Client: The target is bacterial aminoglycoside N(6')-acetyltransferase type 1: MTEHDLAMLYEWLNRSHIVEWWGGEEARPTLADVQEQYLPSVLAQESVTPYIALLNGEPIGYAQSYVALGSGDGWWEEETDPGVRGIDQLLANASQLGKGLGTKLVRALVELLFNDPEVTKIQTDPSPSNLRAIRCYEKAGFERQGTVTTPDGPAVYMVQTRQAFERTRSDA

The starting minibinder is: MTDEQREILDAYLAAARAAEAAGNGKRALDLLLAAARYINSLEPDSEEMRRELEEYRKEVIRMIRKLNGRGKNRRRR

Modelled complex:
């Protein structure tokens, strides 16, 4: 993700379908907020890697991965595995929701992360009320592990281990 | 713990601190994750060794949290 992407991300983050689930306290950020908070050097200090998802060369969404170990502030405090990554994503266009594009994005991100041999497991923590995201993750090979309490409230904890990822590839 | 094991862990932490001081948070994080992997690869053979490894793990986690700075951009999905 580059500096040129930040203006585009700013516009996306202010769309109503994204504001519904993205940003929490910082939903509807200003351009200055986006430039300060999503700059790759800032995200790297927060153990976050940003991505712009492309379809046939066209930007269609934003994704990020984060390191679970050492998240702090009540997040993943019992984690000891340095190989666990979490993911979050959004699709820029509301018209593309519910049409399988999110599943394709998540599958591509999972494959990208598991190209790093140090990655052991990928996790997600969707809201229990975000049924679309939960179904999307299940289609992408994630399995529910149960409900967990996070600083933002309850979440459905879902994972895909390296072993599960590799078994799916060998069965294909 | 053996002296070699302590030297390896101390080297990881020293390199991570140097990378942080140079403004290279990504490098620092990679080194701290490597330290955590090394810690997890060791099987404690005594309560003293278990305590030593836990102190190193606490320091690794503290340094990662410091790199993560203030606040998180975590959101519900």
């Amino acid at each position: 993700m580059t500096e040129h992407d930040l203006a585009m991300l700013y516009e996306w983050l202010n769309r109503s379908h994204i504001v519904e689930w993205w940003g929490g306290e910082e939903a509807r950020p200003t351009l200055a907020d986006v430039q300060e908070q999503y700059l790759p050097s800032v995200l790297a200090q927060e153990s976050v890697t940003p991505y712009i998802a492309l379809l046939n060369g066209e930007p269609i969404g934003y994704a990020q991965s984060y390191v679970a170990l050492g998240s702090g502030d009540g997040w993943w405090e019992e984690e000891t595995d340095p190989g666990v990554r979490g993911i979050d994503q959004l699709l820029a266009n509301a018209s593309q929701l519910g049409k399988g594009l999110g599943t394709k994005l998540v599958r591509a991100l999972v494959e990208l992360l598991f190209n790093d041999p140090e990655v052991t497991k990928i996790q997600t923590d969707p809201s229990p009320s975000n049924l679309r995201a939960i179904r999307c993750y299940e289609k992408a090979g994630f399995e529910r592990q149960g409900t967990v309490t996070t600083p933002d409230g309850p979440a459905v904890y879902m994972v895909q281990t390296r072993q599960a990822f590799e078994r799916t590839r060998s069965d294909a | 713990m053996t002296d070699e094991q302590r030297e390896i862990l101390d080297a990881y932490l020293a390199a991570a601190r140097a990378a942080e001081a140079a403004g290279n948070g990504k490098r620092a994080l990679d080194l701290l994750l490597a330290a955590a992997r090394y810690i997890n690869s060791l099987e404690p053979d005594s309560e003293e060794m278990r305590r030593e490894l836990e102190e190193y793990r606490k320091e690794v986690i503290r340094m990662i949290r410091k790199l993560n700075g203030r606040g998180k951009n975590r959101r519900r999905r």

How does it sit?

Consultant: All structures and binding effects here are computed, not measured. The binder's second helix lies against target Val67 and Pro82, its third against target Leu69 and Gly70, and its arginine-rich tail reaches target Asp88 and Asp152.

Client: Tail residues Arg75, Arg76 and Arg77 contact those aspartates. Are R75N, R76I and R77N likely to harm binding?

Consultant: No, likely neutral, so the start remains the running best. Ile76 packs on target Trp22 and Asn77 hydrogen-bonds to target Asp125, perhaps offsetting a lost salt bridge.

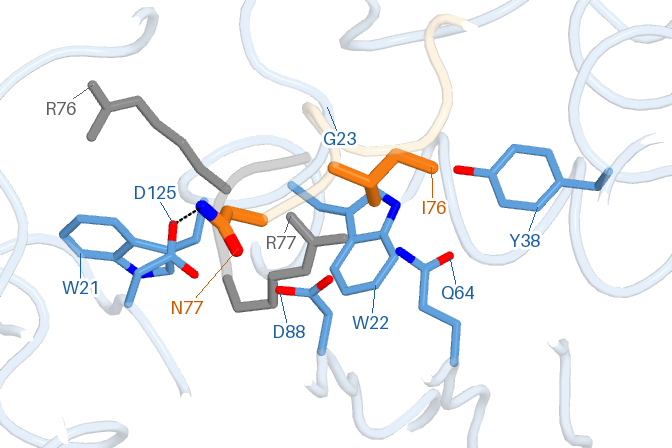
R76I and R77N near target Trp22 and Asp125, with old side chains gray, new ones orange and target residues blue. These views use one predicted model apiece and draw its polar contacts as dashes; the discussion ignores those that don't recur across predictions.

Client: Arg37 salt-bridges target Glu118; Lys72 has no steady contact. Would you expect R37M with K72A to loosen the hold?

Consultant: Yes, it is predicted to loosen. Met37 keeps the packing but cannot pair charges, a plausible cause, though the tail also loses a hydrogen bond.

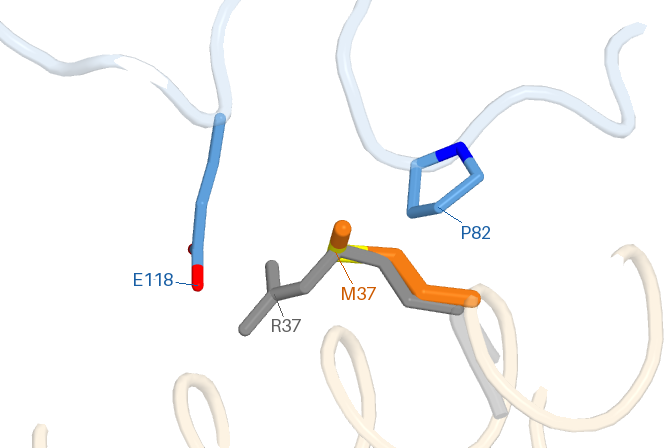
R37M beside target Pro82 and Glu118.

Client: Could Q5E, I61K and N68S hurt the interaction? Gln5 makes no steady contact, Ile61 packs on target Leu69, and Asn68 hydrogen-bonds to target Ser47 and Gly70.

Consultant: No, they are predicted to help greatly, and this variant becomes the running best. Lys61 keeps the packing while hydrogen-bonding to target Glu77's backbone, Ser68 bonds to target Ser47 through its backbone, and binder Arg70 gains target Tyr66. Lysine's greasy stem and polar tip may suit this acidic loop, but no change is isolated.

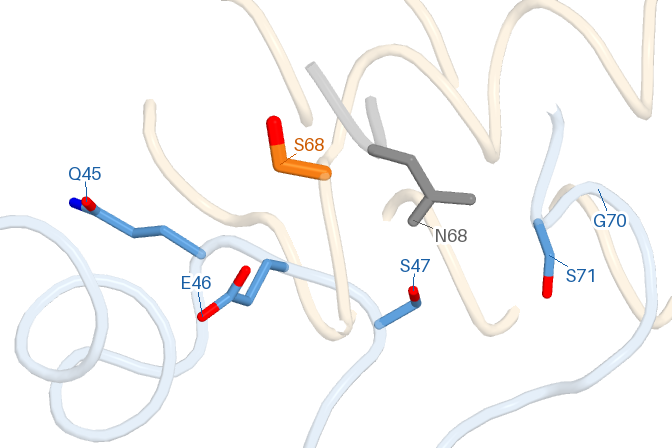
N68S near target Ser47, Gly70 and Ser71.

Client: Ile64 packs on target Leu69 and Gly70; Arg76 now engages target Trp22, Asp88 and Tyr137. Are I64W and R76I likely harmful?

Consultant: Yes, likely very harmful, with no reliable pose. Tryptophan may be too bulky, and R76I, tolerated in the first variant, now removes a well-connected arginine.

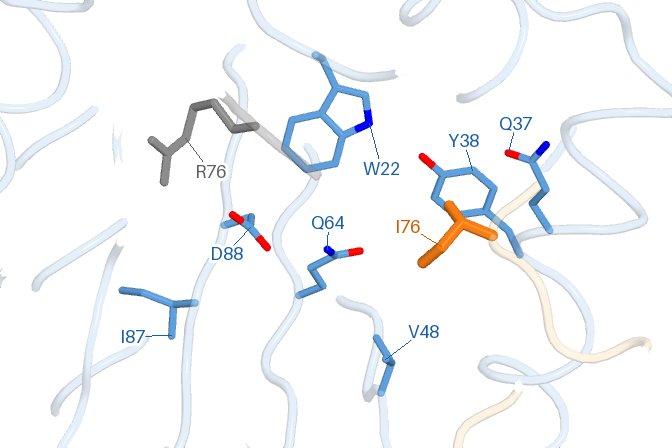
R76I overlaid on the earlier pose, near target Trp22 and Asp88.

Client: Leu29 rests on target Ser47 and Val67; Arg57 has no steady partner. Would L29K with R57E loosen the hold?

Consultant: Yes, sharply: the prediction finds no dependable placement. A charge against the valine could be costly, as could glutamate near an acidic surface.

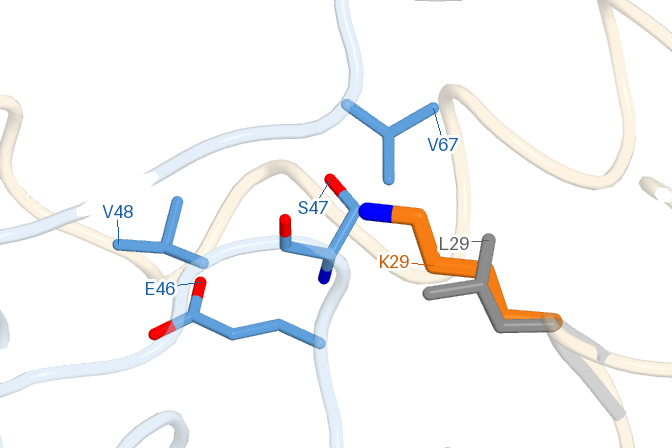
L29K overlaid on the earlier pose, near target Ser47 and Val67.

Client: Can you tell me whether R37M, K61M and I64A hurt? The old residues hold target Glu118, Glu77 and Leu69, respectively.

Consultant: They likely hurt badly. The modelled binder moves, putting Met61 against target Glu111, Leu112 and Asn115. Weakening three anchors together probably leaves the original site unfavorable.

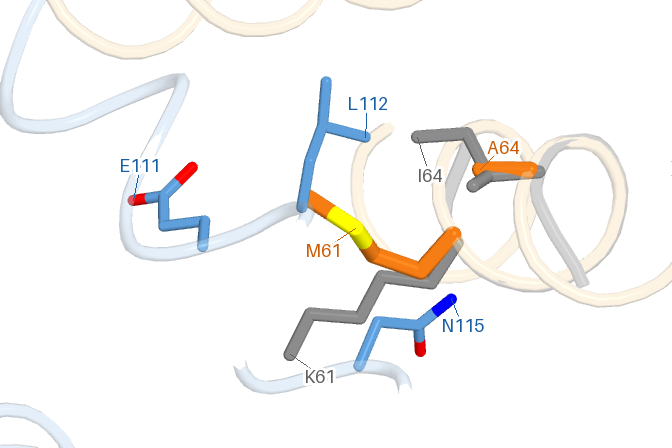
K61M and I64A near target Glu111, Leu112 and Asn115, with the old binder overlaid on the new pose.

Client: Are R57Y, R70F and R75L likely harmful? Arg57 is free, Arg70 pairs with target Asp88 and Asp125, and Arg75 with target Asp152.

Consultant: Yes, likely severely, and no pose is convincing. Hydrophobic side chains cannot replace those salt bridges, which may explain it.

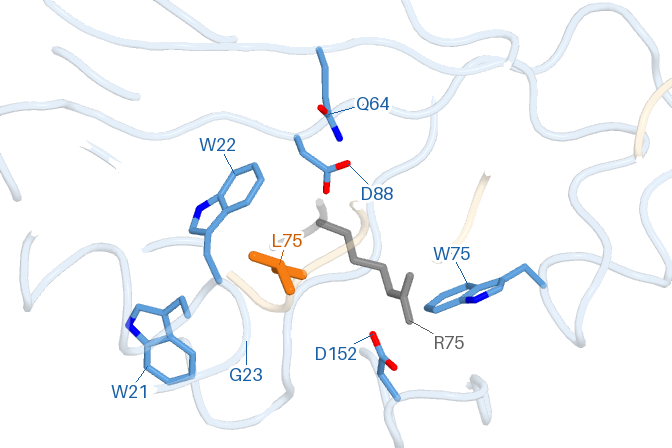
R75L near target Trp75 and Asp152.

Client: Would you expect K58E, R65S and R77H to loosen the hold? Lys58 is free, Arg65 pairs with target Asp73, and Arg77 hydrogen-bonds to target Glu20, Gly23 and Ser127, among others.

Consultant: Yes, the predicted hold is far looser, and the pose shifts. Ser65 loses the salt bridge, and His77 merely packs on target Asp88, probably lacking arginine's reach.

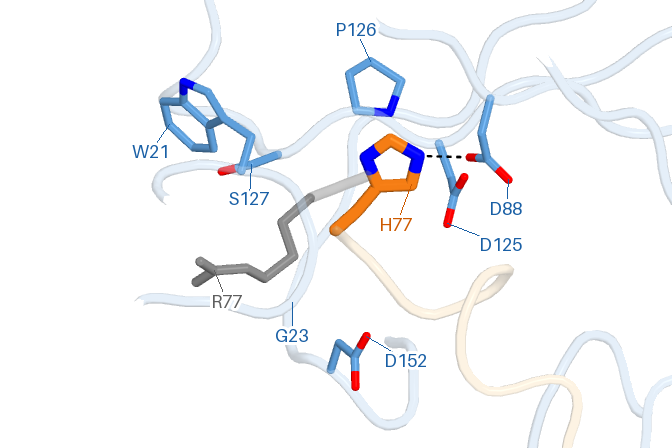
R77H near target Asp88, Asp125 and Ser127.

Client: Might I64Y, N73H and R77L hurt? Ile64 and Arg77 sit as before, and Asn73 rests on target Gln37.

Consultant: Yes, likely a great deal, leaving no trustworthy pose. Tyrosine may crowd the interface, and leucine's side chain cannot hydrogen-bond.

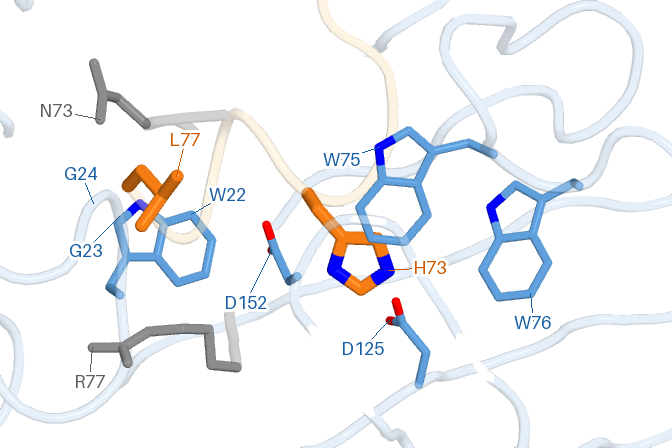
R77L and N73H overlaid on the earlier pose, near target Trp22, Gly23 and Asp152.

Client: Is I64S with N73H, at those same contacts, likely harmful?

Consultant: Yes, likely very harmful, again without a credible pose. Serine offers target Leu69 little greasy surface, although His73 may share the blame.

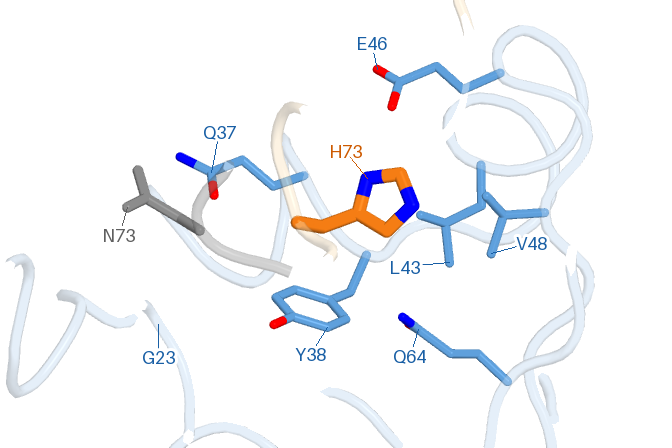
N73H near target Gln37 and Tyr38.

Client: Would R57M with I64L loosen the hold? Arg57 still lacks a partner, while Ile64 meets target Leu69 and Gly70.

Consultant: No, it is predicted to tighten, giving a new running best. Leu64 keeps both contacts, Met57 joins it on target Leu69, and Lys61 adds a bond to target Glu79's backbone. Fuller hydrophobic cover without extra bulk at 64 is a plausible reason.

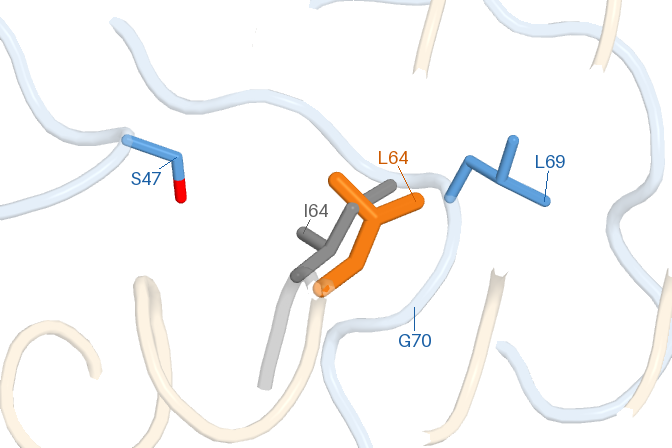
I64L beside target Leu69 and Gly70.

Client: Could K26F and R74A hurt? Lys26 grazes target Ala44; Arg74 packs on target Tyr38 and hydrogen-bonds to target Gln37, Ser41 and Gln64.

Consultant: Yes, they likely hurt a lot. Phe26 packs on the alanine, but Ala74 keeps only a backbone bond to target Gln64. Losing arginine's network probably outweighs the added packing.

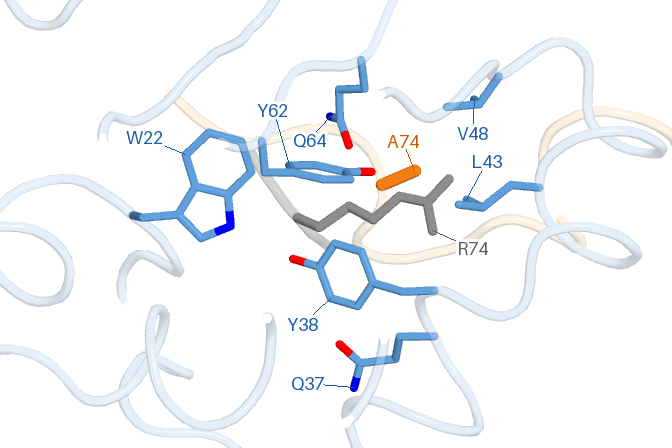
R74A near target Gln37, Tyr38 and Gln64.

Client: Asp3, Arg27 and Lys58 have no steady target contacts. Are D3E, R27L and K58E likely harmful?

Consultant: No, likely beneficial, so they join the running best. The replacements make no steady contacts either, so the interface doesn't explain the gain.

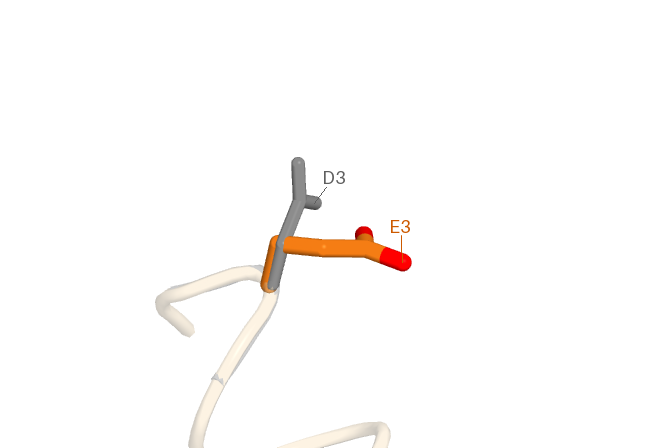
D3E, with no target residue near enough to draw.

Client: Lys26 now bonds backbone to backbone with target Ala44, and Arg37 pairs with target Glu118. Would you expect K26I and R37E to loosen the hold?

Consultant: Yes, the modelled hold is much looser. Ile26 loses contact and Glu37 only brushes target Pro82, possibly repelled by target Glu118.

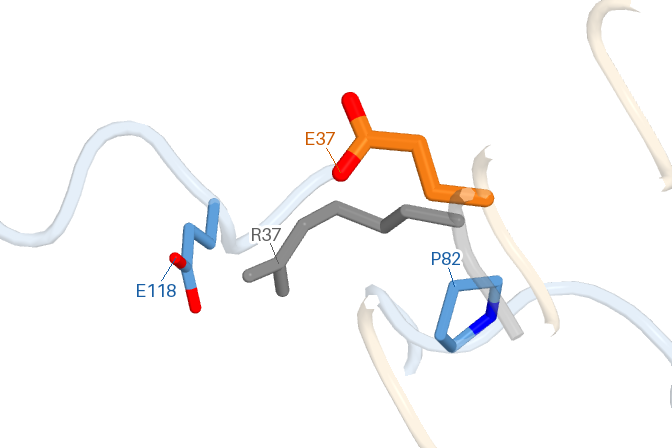
R37E beside target Pro82 and Glu118.

Client: Gly23 skims target Gln45, and Leu67's backbone bonds to target Ser47. Can you tell me whether G23K and L67E hurt?

Consultant: They likely hurt badly. Neither replacement keeps steady contact, and binder Met57 leaves target Leu69. The new charges may disturb how the helices sit.

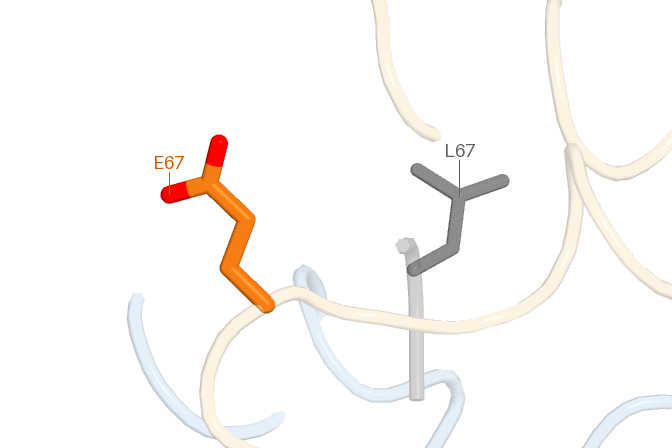
L67E, with the old binder overlaid on the new pose and no target residue near enough to draw.

Client: Which design is best overall?

Consultant: The one carrying D3E, Q5E, R27L, R57M, K58E, I61K, I64L and N68S, predicted to bind far better than the start: MTEEEREILDAYLAAARAAEAAGNGKLALDLLLAAARYINSLEPDSEEMRRELEEYMEEVKRMLRKLSGRGKNRRRR

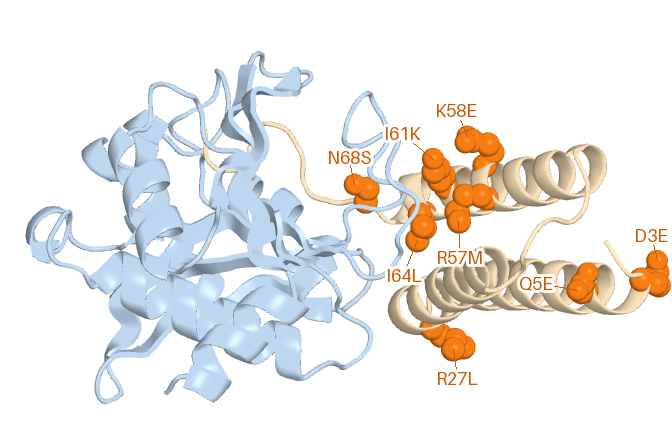
The final complex, target pale blue and binder pale orange, with changed side chains as orange spheres.

Client: What does this target want from a binder?

Consultant: The predictions favor hydrophobic helix faces backed by positive charges. Binder Leu29 and Leu33 cover target Val67, while Met57 and Leu64 cover target Leu69. Lys61 both packs and hydrogen-bonds, Arg37 pairs with target Glu118, and Ser68 fits beside target Ser71. In the tail, arginines at 70, 75 and 76 meet target aspartates, and those at 74 and 77 supply hydrogen-bond networks.

Avoid aromatic or tiny residues at 64, charges at 29 or 67, losing the positive charge at 37, and stripping the tail's arginines once they are well engaged. Because every variant combines changes, these single-position preferences remain inferences.